The target is a rubrerythrin diiron-binding domain-containing protein from Eubacteriales, possibly a single domain of it: MDNKKGLVITNRDRVLRAWQNSTELVRDYQAYAHEIDDKELASLFAQYAEDEAFHASKLLELLL

The starting binder is a nanobody: QVQLVESGGGLVQAGGSLRLSCAASGFTLGDYHAAWFRRAPGKEREFVAAIDAGYGLTFYTDSVKGRFTISRDHAKNTVSLQMNSLRPEDTAVYYCATFNTETQDVYWGQGTRVTVSA

Computed backbone of the complex, before any changes:
Amino acid sequence: MDNKKGLVITNRDRVLRAWQNSTELVRDYQAYAHEIDDKELASLFAQYAEDEAFHASKLLELLL
Amino acid sequence: QVQLVESGGGLVQAGGSLRLSCAASGFTLGDYHAAWFRRAPGKEREFVAAIDAGYGLTFYTDSVKGRFTISRDHAKNTVSLQMNSLRPEDTAVYYCATFNTETQDVYWGQGTRVTVSA
Repeated sequence: MDNKKGLVITNRDRVLRAWQNSTELVRDYQAYAHEIDDKELASLFAQYAEDEAFHASKLLELLL
Repeated sequence: QVQLVESGGGLVQAGGSLRLSCAASGFTLGDYHAAWFRRAPGKEREFVAAIDAGYGLTFYTDSVKGRFTISRDHAKNTVSLQMNSLRPEDTAVYYCATFNTETQDVYWGQGTRVTVSA
């Protein structure tokens, strides 16, 4: 099953998937930061959104 | 025929502003992720800003956060980079790039020169 010919996952495919996942997290974390009433928790998600945006930007550099 | 054309570059004093524009022809820019890159003299091309397809989520390199704003105009089929509080280290040729995740098409513009004098 694992040895089927013609199916190849490339390093570019891995980078693309990682970039897509990172951008989805940025969107979610920014939404959470705006929606959550708990100021400390909202601030945590705002910071996580920033960190994940950095990851997304570095991955995008590899795709272009 | 597919084309990306940057405009809006020029000479500006430090502290000034410029607005770069990237016009797409031959495809709908709103279906693509768009980004600005720059190349300073003697340096490698580096990421500046991006805007994703769909939601319009924006990303920036640390050195331009709070000074640069990327935006998209669907009616004009353009992506813009508003550059405020410019510094001499922002001097570079700025390139527009687009990327479609489904087709993996990548298009690049030819670049527009920005010079920031002290």

The site is mostly helical, running along target residues R12 to Q30 and E50 to L63, with L64 in a loop. The nanobody meets it with its binding loops (CDR1, CDR2 and CDR3) and its framework. Numbering is sequential along each chain and follows no antibody scheme. Every structure and binding change here is computed, and none has been checked by measurement.

Substitutions are always in the binder, and the residues they touch are the target's. Each mutant is built on and compared with the baseline, the best design so far.

Problem: D52 in CDR2 has no steady contact, while T101 in CDR3 rests on L16 and W19. With D52E and T101E, is predicted binding up, down or flat?

Solution: Up, and this mutant becomes the baseline. E52 forms a salt bridge with R27, and E101 hydrogen-bonds to Q20. Glutamate's longer reach probably brings these polar partners into range, though either substitution could account for the gain.

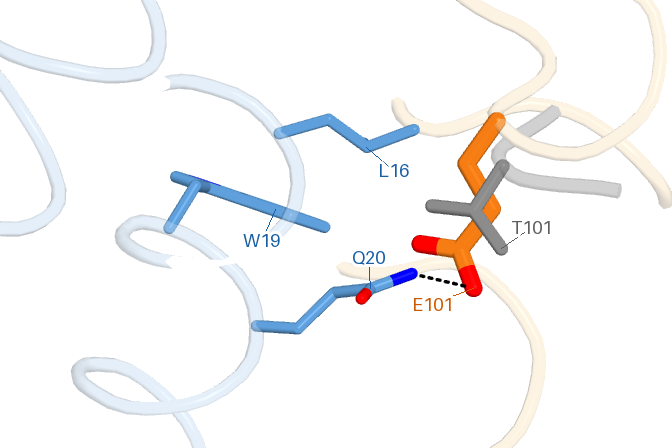
T101E beside target L16, W19 and Q20, with the old side chain gray, the new one orange and the target's residues blue. The close-ups each come from a single predicted structure, whose polar contacts are dashed; some don't hold up in repeat predictions, and the text doesn't count them.

Problem: Y55 in CDR2 lies against R27, and F99 in CDR3 against L16, L63 and L64. How should Y55L with F99Y rank in predicted binding?

Solution: About level with the baseline, which stays. L55 still meets R27, suggesting that this contact needs no ring. Y99 keeps only L63, but gains elsewhere, including a hydrogen bond from binder H33 to W19, may compensate.

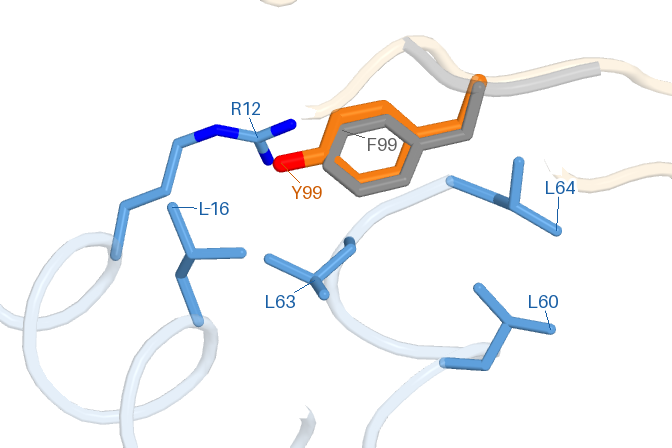
F99Y near target L16, L63 and L64.

Problem: H33 in CDR1 touches W19, and Q104 in CDR3 hydrogen-bonds to R12. Do H33M and Q104W leave modelled binding better or worse?

Solution: Far worse, so neither is kept. The mutant cannot be placed reliably on the target, leaving no contacts to explain the loss.

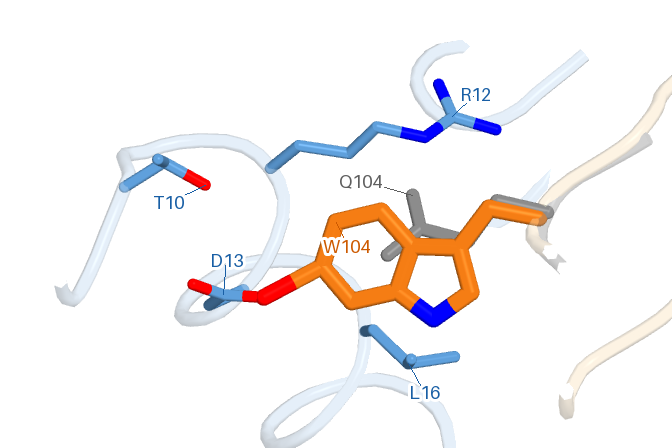
Q104W near target R12, D13 and L16.

Problem: L57 in CDR2 covers T23, V26 and R27, while Q104 bonds to R12. What do L57S and Q104L do to the computed strength of the complex?

Solution: Nothing notable, and the baseline stands. S57 retains only R27, and L104 just grazes R12 and L16. The losses may be offset as binder E52 gains a hydrogen bond to T23 and binder F59 reaches V26.

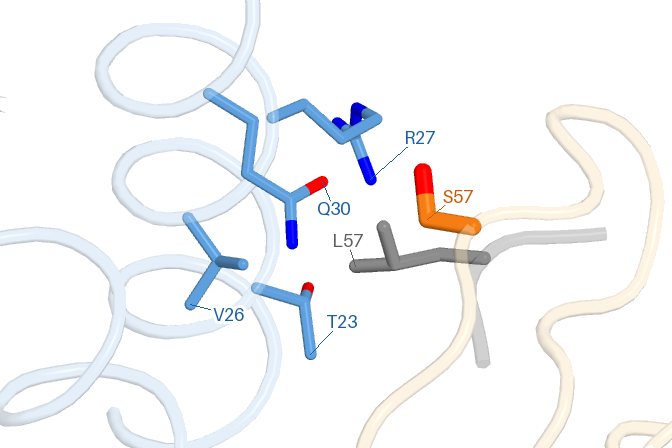
L57S among target T23, V26, R27 and Q30.

Problem: A50 in CDR2 scarcely reaches L60, and F99 sits against L16, L63 and L64. Do A50W and F99L send predicted binding up or down, or leave it flat?

Solution: Up, and both are carried forward. W50 spreads across W19, T23, A56 and L60, while L99 meets W19 and L63. The large ring plausibly fills a mostly hydrophobic space that alanine leaves open, although its effect is not separated from that of F99L.

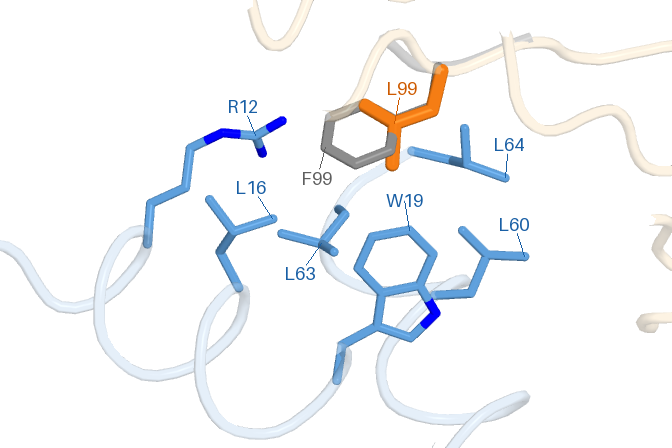
F99L near target L16, W19, L63 and L64.

Problem: W50 now spans W19, T23, A56 and L60, and Y55 leans on R27. Where does W50Y with Y55A rank in expected binding?

Solution: Above the baseline, which it replaces. Y50 keeps W19 and L60, and A55 has no lasting contact. Binder T58 gains a backbone hydrogen bond to Q30, and binder F59 regains A56. Smaller side chains may let CDR2 settle more comfortably against the helices.

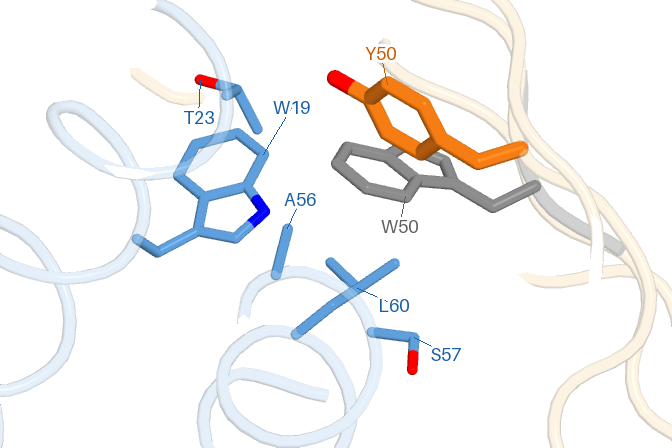
W50Y facing target W19, T23, A56 and L60.

Problem: In CDR3, A97 contacts L64 and T98 only brushes it. Is binding predicted to be better or worse with A97K and T98V?

Solution: Worse, so the baseline holds. K97 and V98 meet L64 much as their predecessors do, but binder W108 loses it. A long, charged lysine may disturb this hydrophobic cluster, though T98V could also contribute.

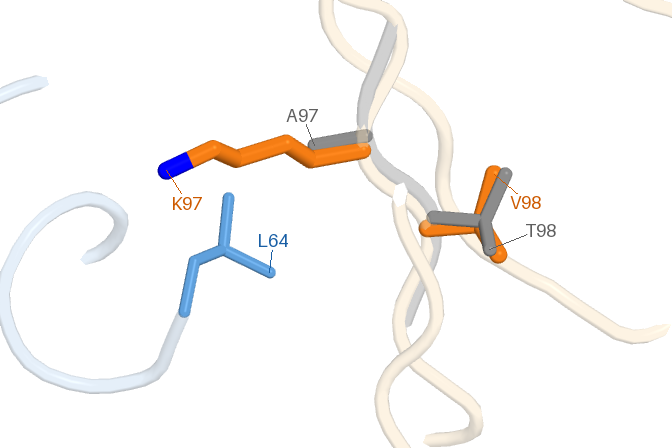
A97K and T98V beside target L64.

Problem: H33 rests on W19, and T58 in CDR2 makes the backbone hydrogen bond to Q30. What do H33M and T58R do to the modelled strength of the complex?

Solution: They weaken it and are dropped. M33 touches W19 and L60, but R58 loses the bond to Q30. Binder Y50 also leaves L60, so methionine may gain its contact at a neighbor's expense.

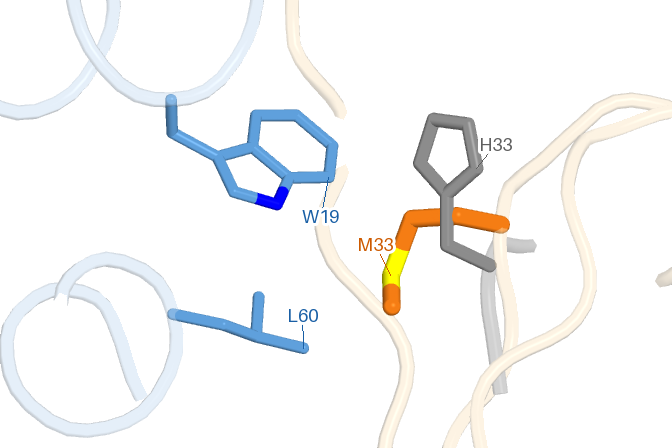
H33M next to target W19 and L60.

Problem: E52 pairs with R27, and L57 lies over T23, V26 and R27. Is computed binding up, down or flat after E52L and L57E?

Solution: Sharply down, and the baseline stays. L52 touches W19, and E57 takes over the salt bridge but gives up T23 and V26. The bond to target Q30 also goes. A salt bridge from this new position apparently cannot make up for the disrupted packing.

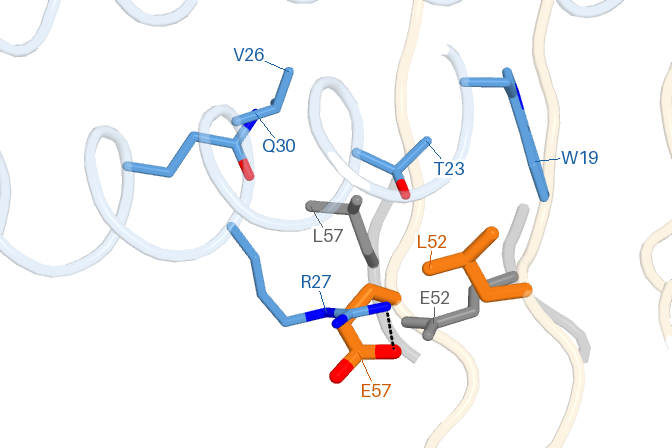
L57E and E52L near target W19, T23, V26 and R27.

Problem: F59 in CDR2 spans V26, A53, A56 and S57, whereas E102 in CDR3 has no steady partner. How does F59V with E102G rank in predicted affinity?

Solution: Far below the baseline, which is retained. V59 reaches only A53, G102 makes no lasting contact, and the bond to target Q30 disappears. Valine seems too short to bridge the helices, and glycine may also loosen CDR3.

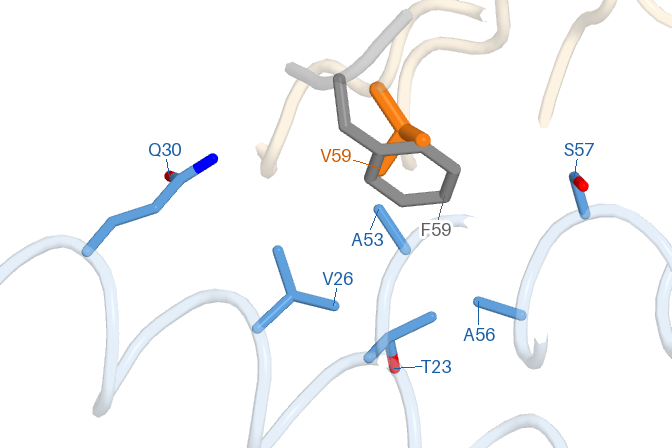
F59V among target V26, A53, A56 and S57.

Problem: Y50 touches W19 and L60, and L99 touches W19 and L63. Should Y50V with L99M be expected to bind better or worse?

Solution: Worse, so neither is kept. V50 holds only L60, and M99 lies against L63 and L64. Both lose W19, as does binder E101, and the bond to target Q30 breaks. Poorer coverage of the tryptophan is a likely cost.

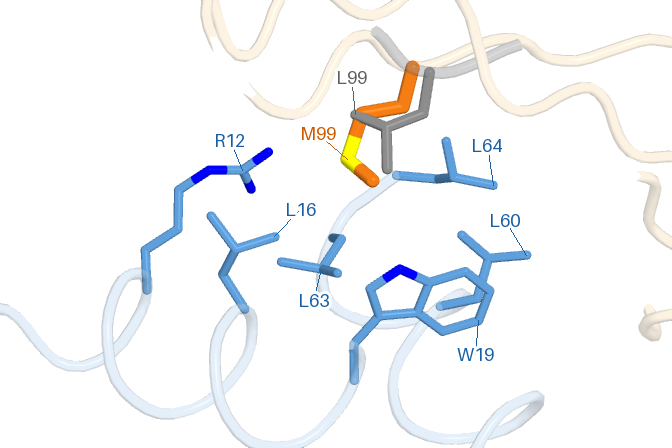
L99M near target W19, L63 and L64.

Problem: L57 contacts T23, V26 and R27, and A97 contacts L64. What do L57Y and A97I do to the predicted strength of the complex?

Solution: They weaken it greatly and are discarded. Y57 keeps only R27, and I97 stays on L64, while binder Y50 loses L60 and binder L99 loses L63. Extra bulk at either site may shift the surrounding fit.

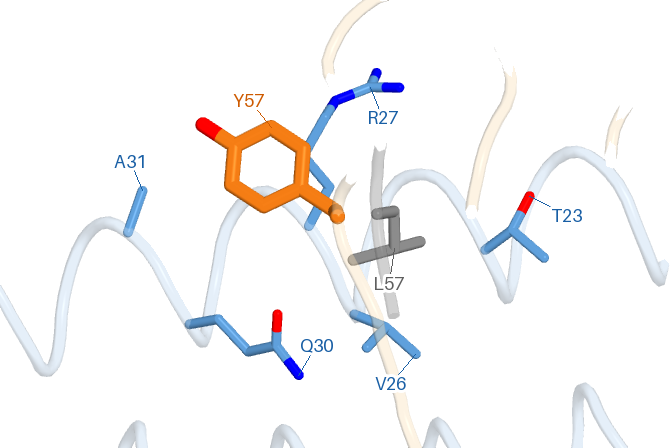
L57Y beside target T23, V26, R27 and Q30.

Problem: E52 has its salt bridge to R27, and Q104 its hydrogen bond to R12. With E52Y and Q104Y, is expected binding up, down or flat?

Solution: Far down, leaving the baseline in place. No dependable bound arrangement emerges, so contacts offer no explanation, although tyrosine lacks the charge that the salt bridge requires.

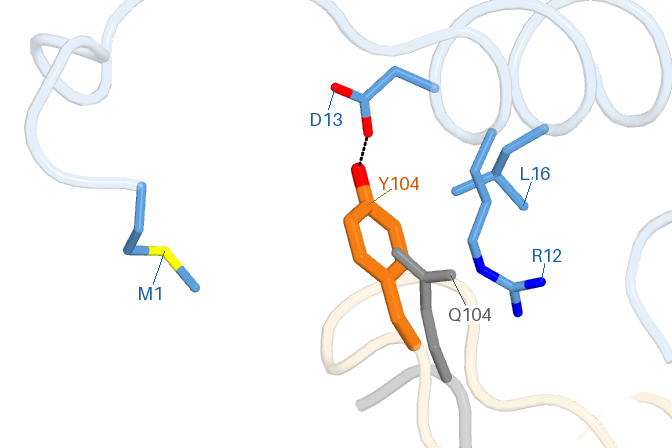
Q104Y near target R12, D13 and L16.

Problem: Y50 sits on W19 and L60, and F59 on V26, A53, A56 and S57. Where does Y50F with F59L rank in modelled binding?

Solution: Far below the baseline, and it is set aside. F50 preserves tyrosine's contacts, but L59 loses A56 and S57, and the bond to target Q30 goes. The resemblance to the F59V mutant points toward loss of the ring at 59.

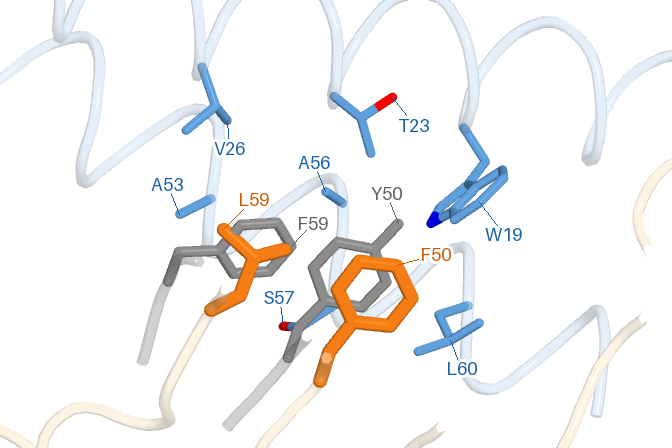
F59L and Y50F facing target W19, V26, A53, A56, S57 and L60.

Problem: Y50 and L99 share W19 and touch L60 and L63, respectively. Do Y50F and L99F make predicted binding better or worse?

Solution: Neither; it looks about equal, and the baseline remains. F50 keeps the same partners, and F99 adds L16 and L64 while binder A97 loses L64. The hydroxyl at 50 seems dispensable, which further implicates F59L in the previous mutant.

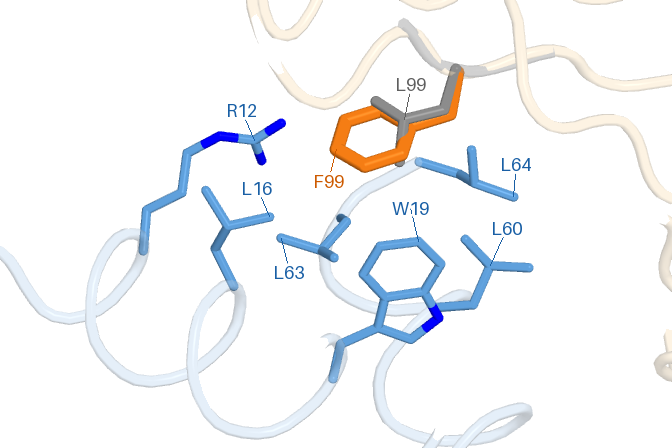
L99F among target L16, W19, L63 and L64.

Problem: L57 meets T23, V26 and R27, and L99 meets W19 and L63. What do L57W and L99Y do to the computed strength of the complex?

Solution: They weaken it severely and are not kept. W57 trades T23 for A53, and Y99 adds L60 and L64, but binder T58 loses its bond to Q30 and binder F59 leaves V26. Since an earlier mutant tolerates Y99, crowding by tryptophan is the likelier cause.

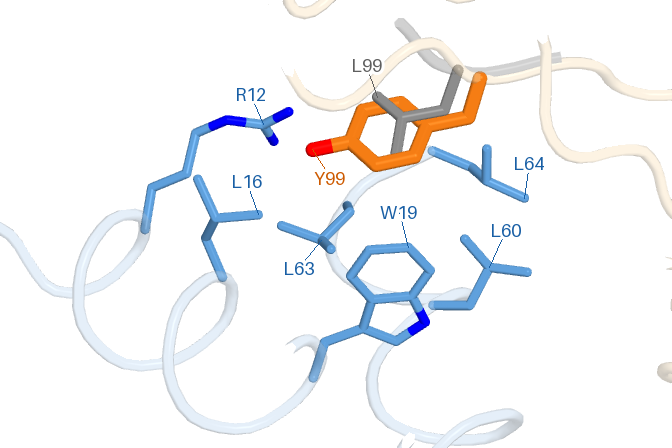
L99Y near target W19, L60, L63 and L64.

Problem: H33 lies against W19, and A97 against L64. Is predicted binding up, down or flat with H33F and A97I?

Solution: Steeply down, so the baseline is unchanged. F33 touches W19 and L60, and I97 keeps L64, but binder Y50 loses L60 and binder L99 loses W19. Either larger side chain may be displacing its neighbors.

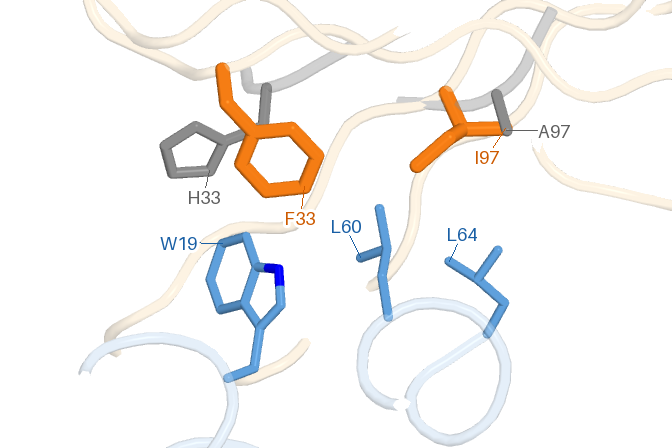
H33F and A97I beside target W19, L60 and L64.

The best design carries A50Y, D52E, Y55A, F99L and T101E, and is predicted to bind far better than the start: QVQLVESGGGLVQAGGSLRLSCAASGFTLGDYHAAWFRRAPGKEREFVAYIEAGAGLTFYTDSVKGRFTISRDHAKNTVSLQMNSLRPEDTAVYYCATLNEETQDVYWGQGTRVTVSA

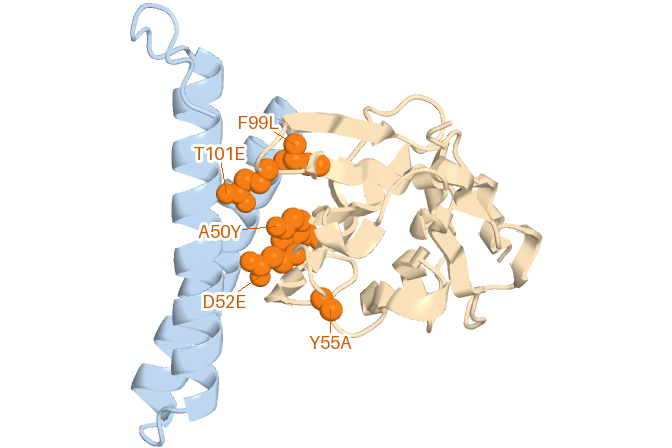
The final complex, with the target pale blue, the binder pale orange and the side chains that differ from the start as orange spheres.

The predictions favor a binder that covers target W19 and L60 with an aromatic residue at 50, supported on W19 by H33 and by leucine or phenylalanine at 99. They favor phenylalanine at 59 to span the helices, and a CDR2 fit that preserves the backbone bond from T58 to target Q30. Around this core, binder E52, E101, Q104 and K65 supply polar partners for target R27, Q20, R12 and E50, respectively, while binder F37, A97, V106 and W108 surround target L64. Position 55 can be small.

Because substitutions come in pairs, individual blame is uncertain. Still, the predictions disfavor mutants that replace binder H33 or E52, remove the ring at 50 or 59, enlarge A97, put an aromatic or acidic residue at 57, or put an aromatic residue at 104.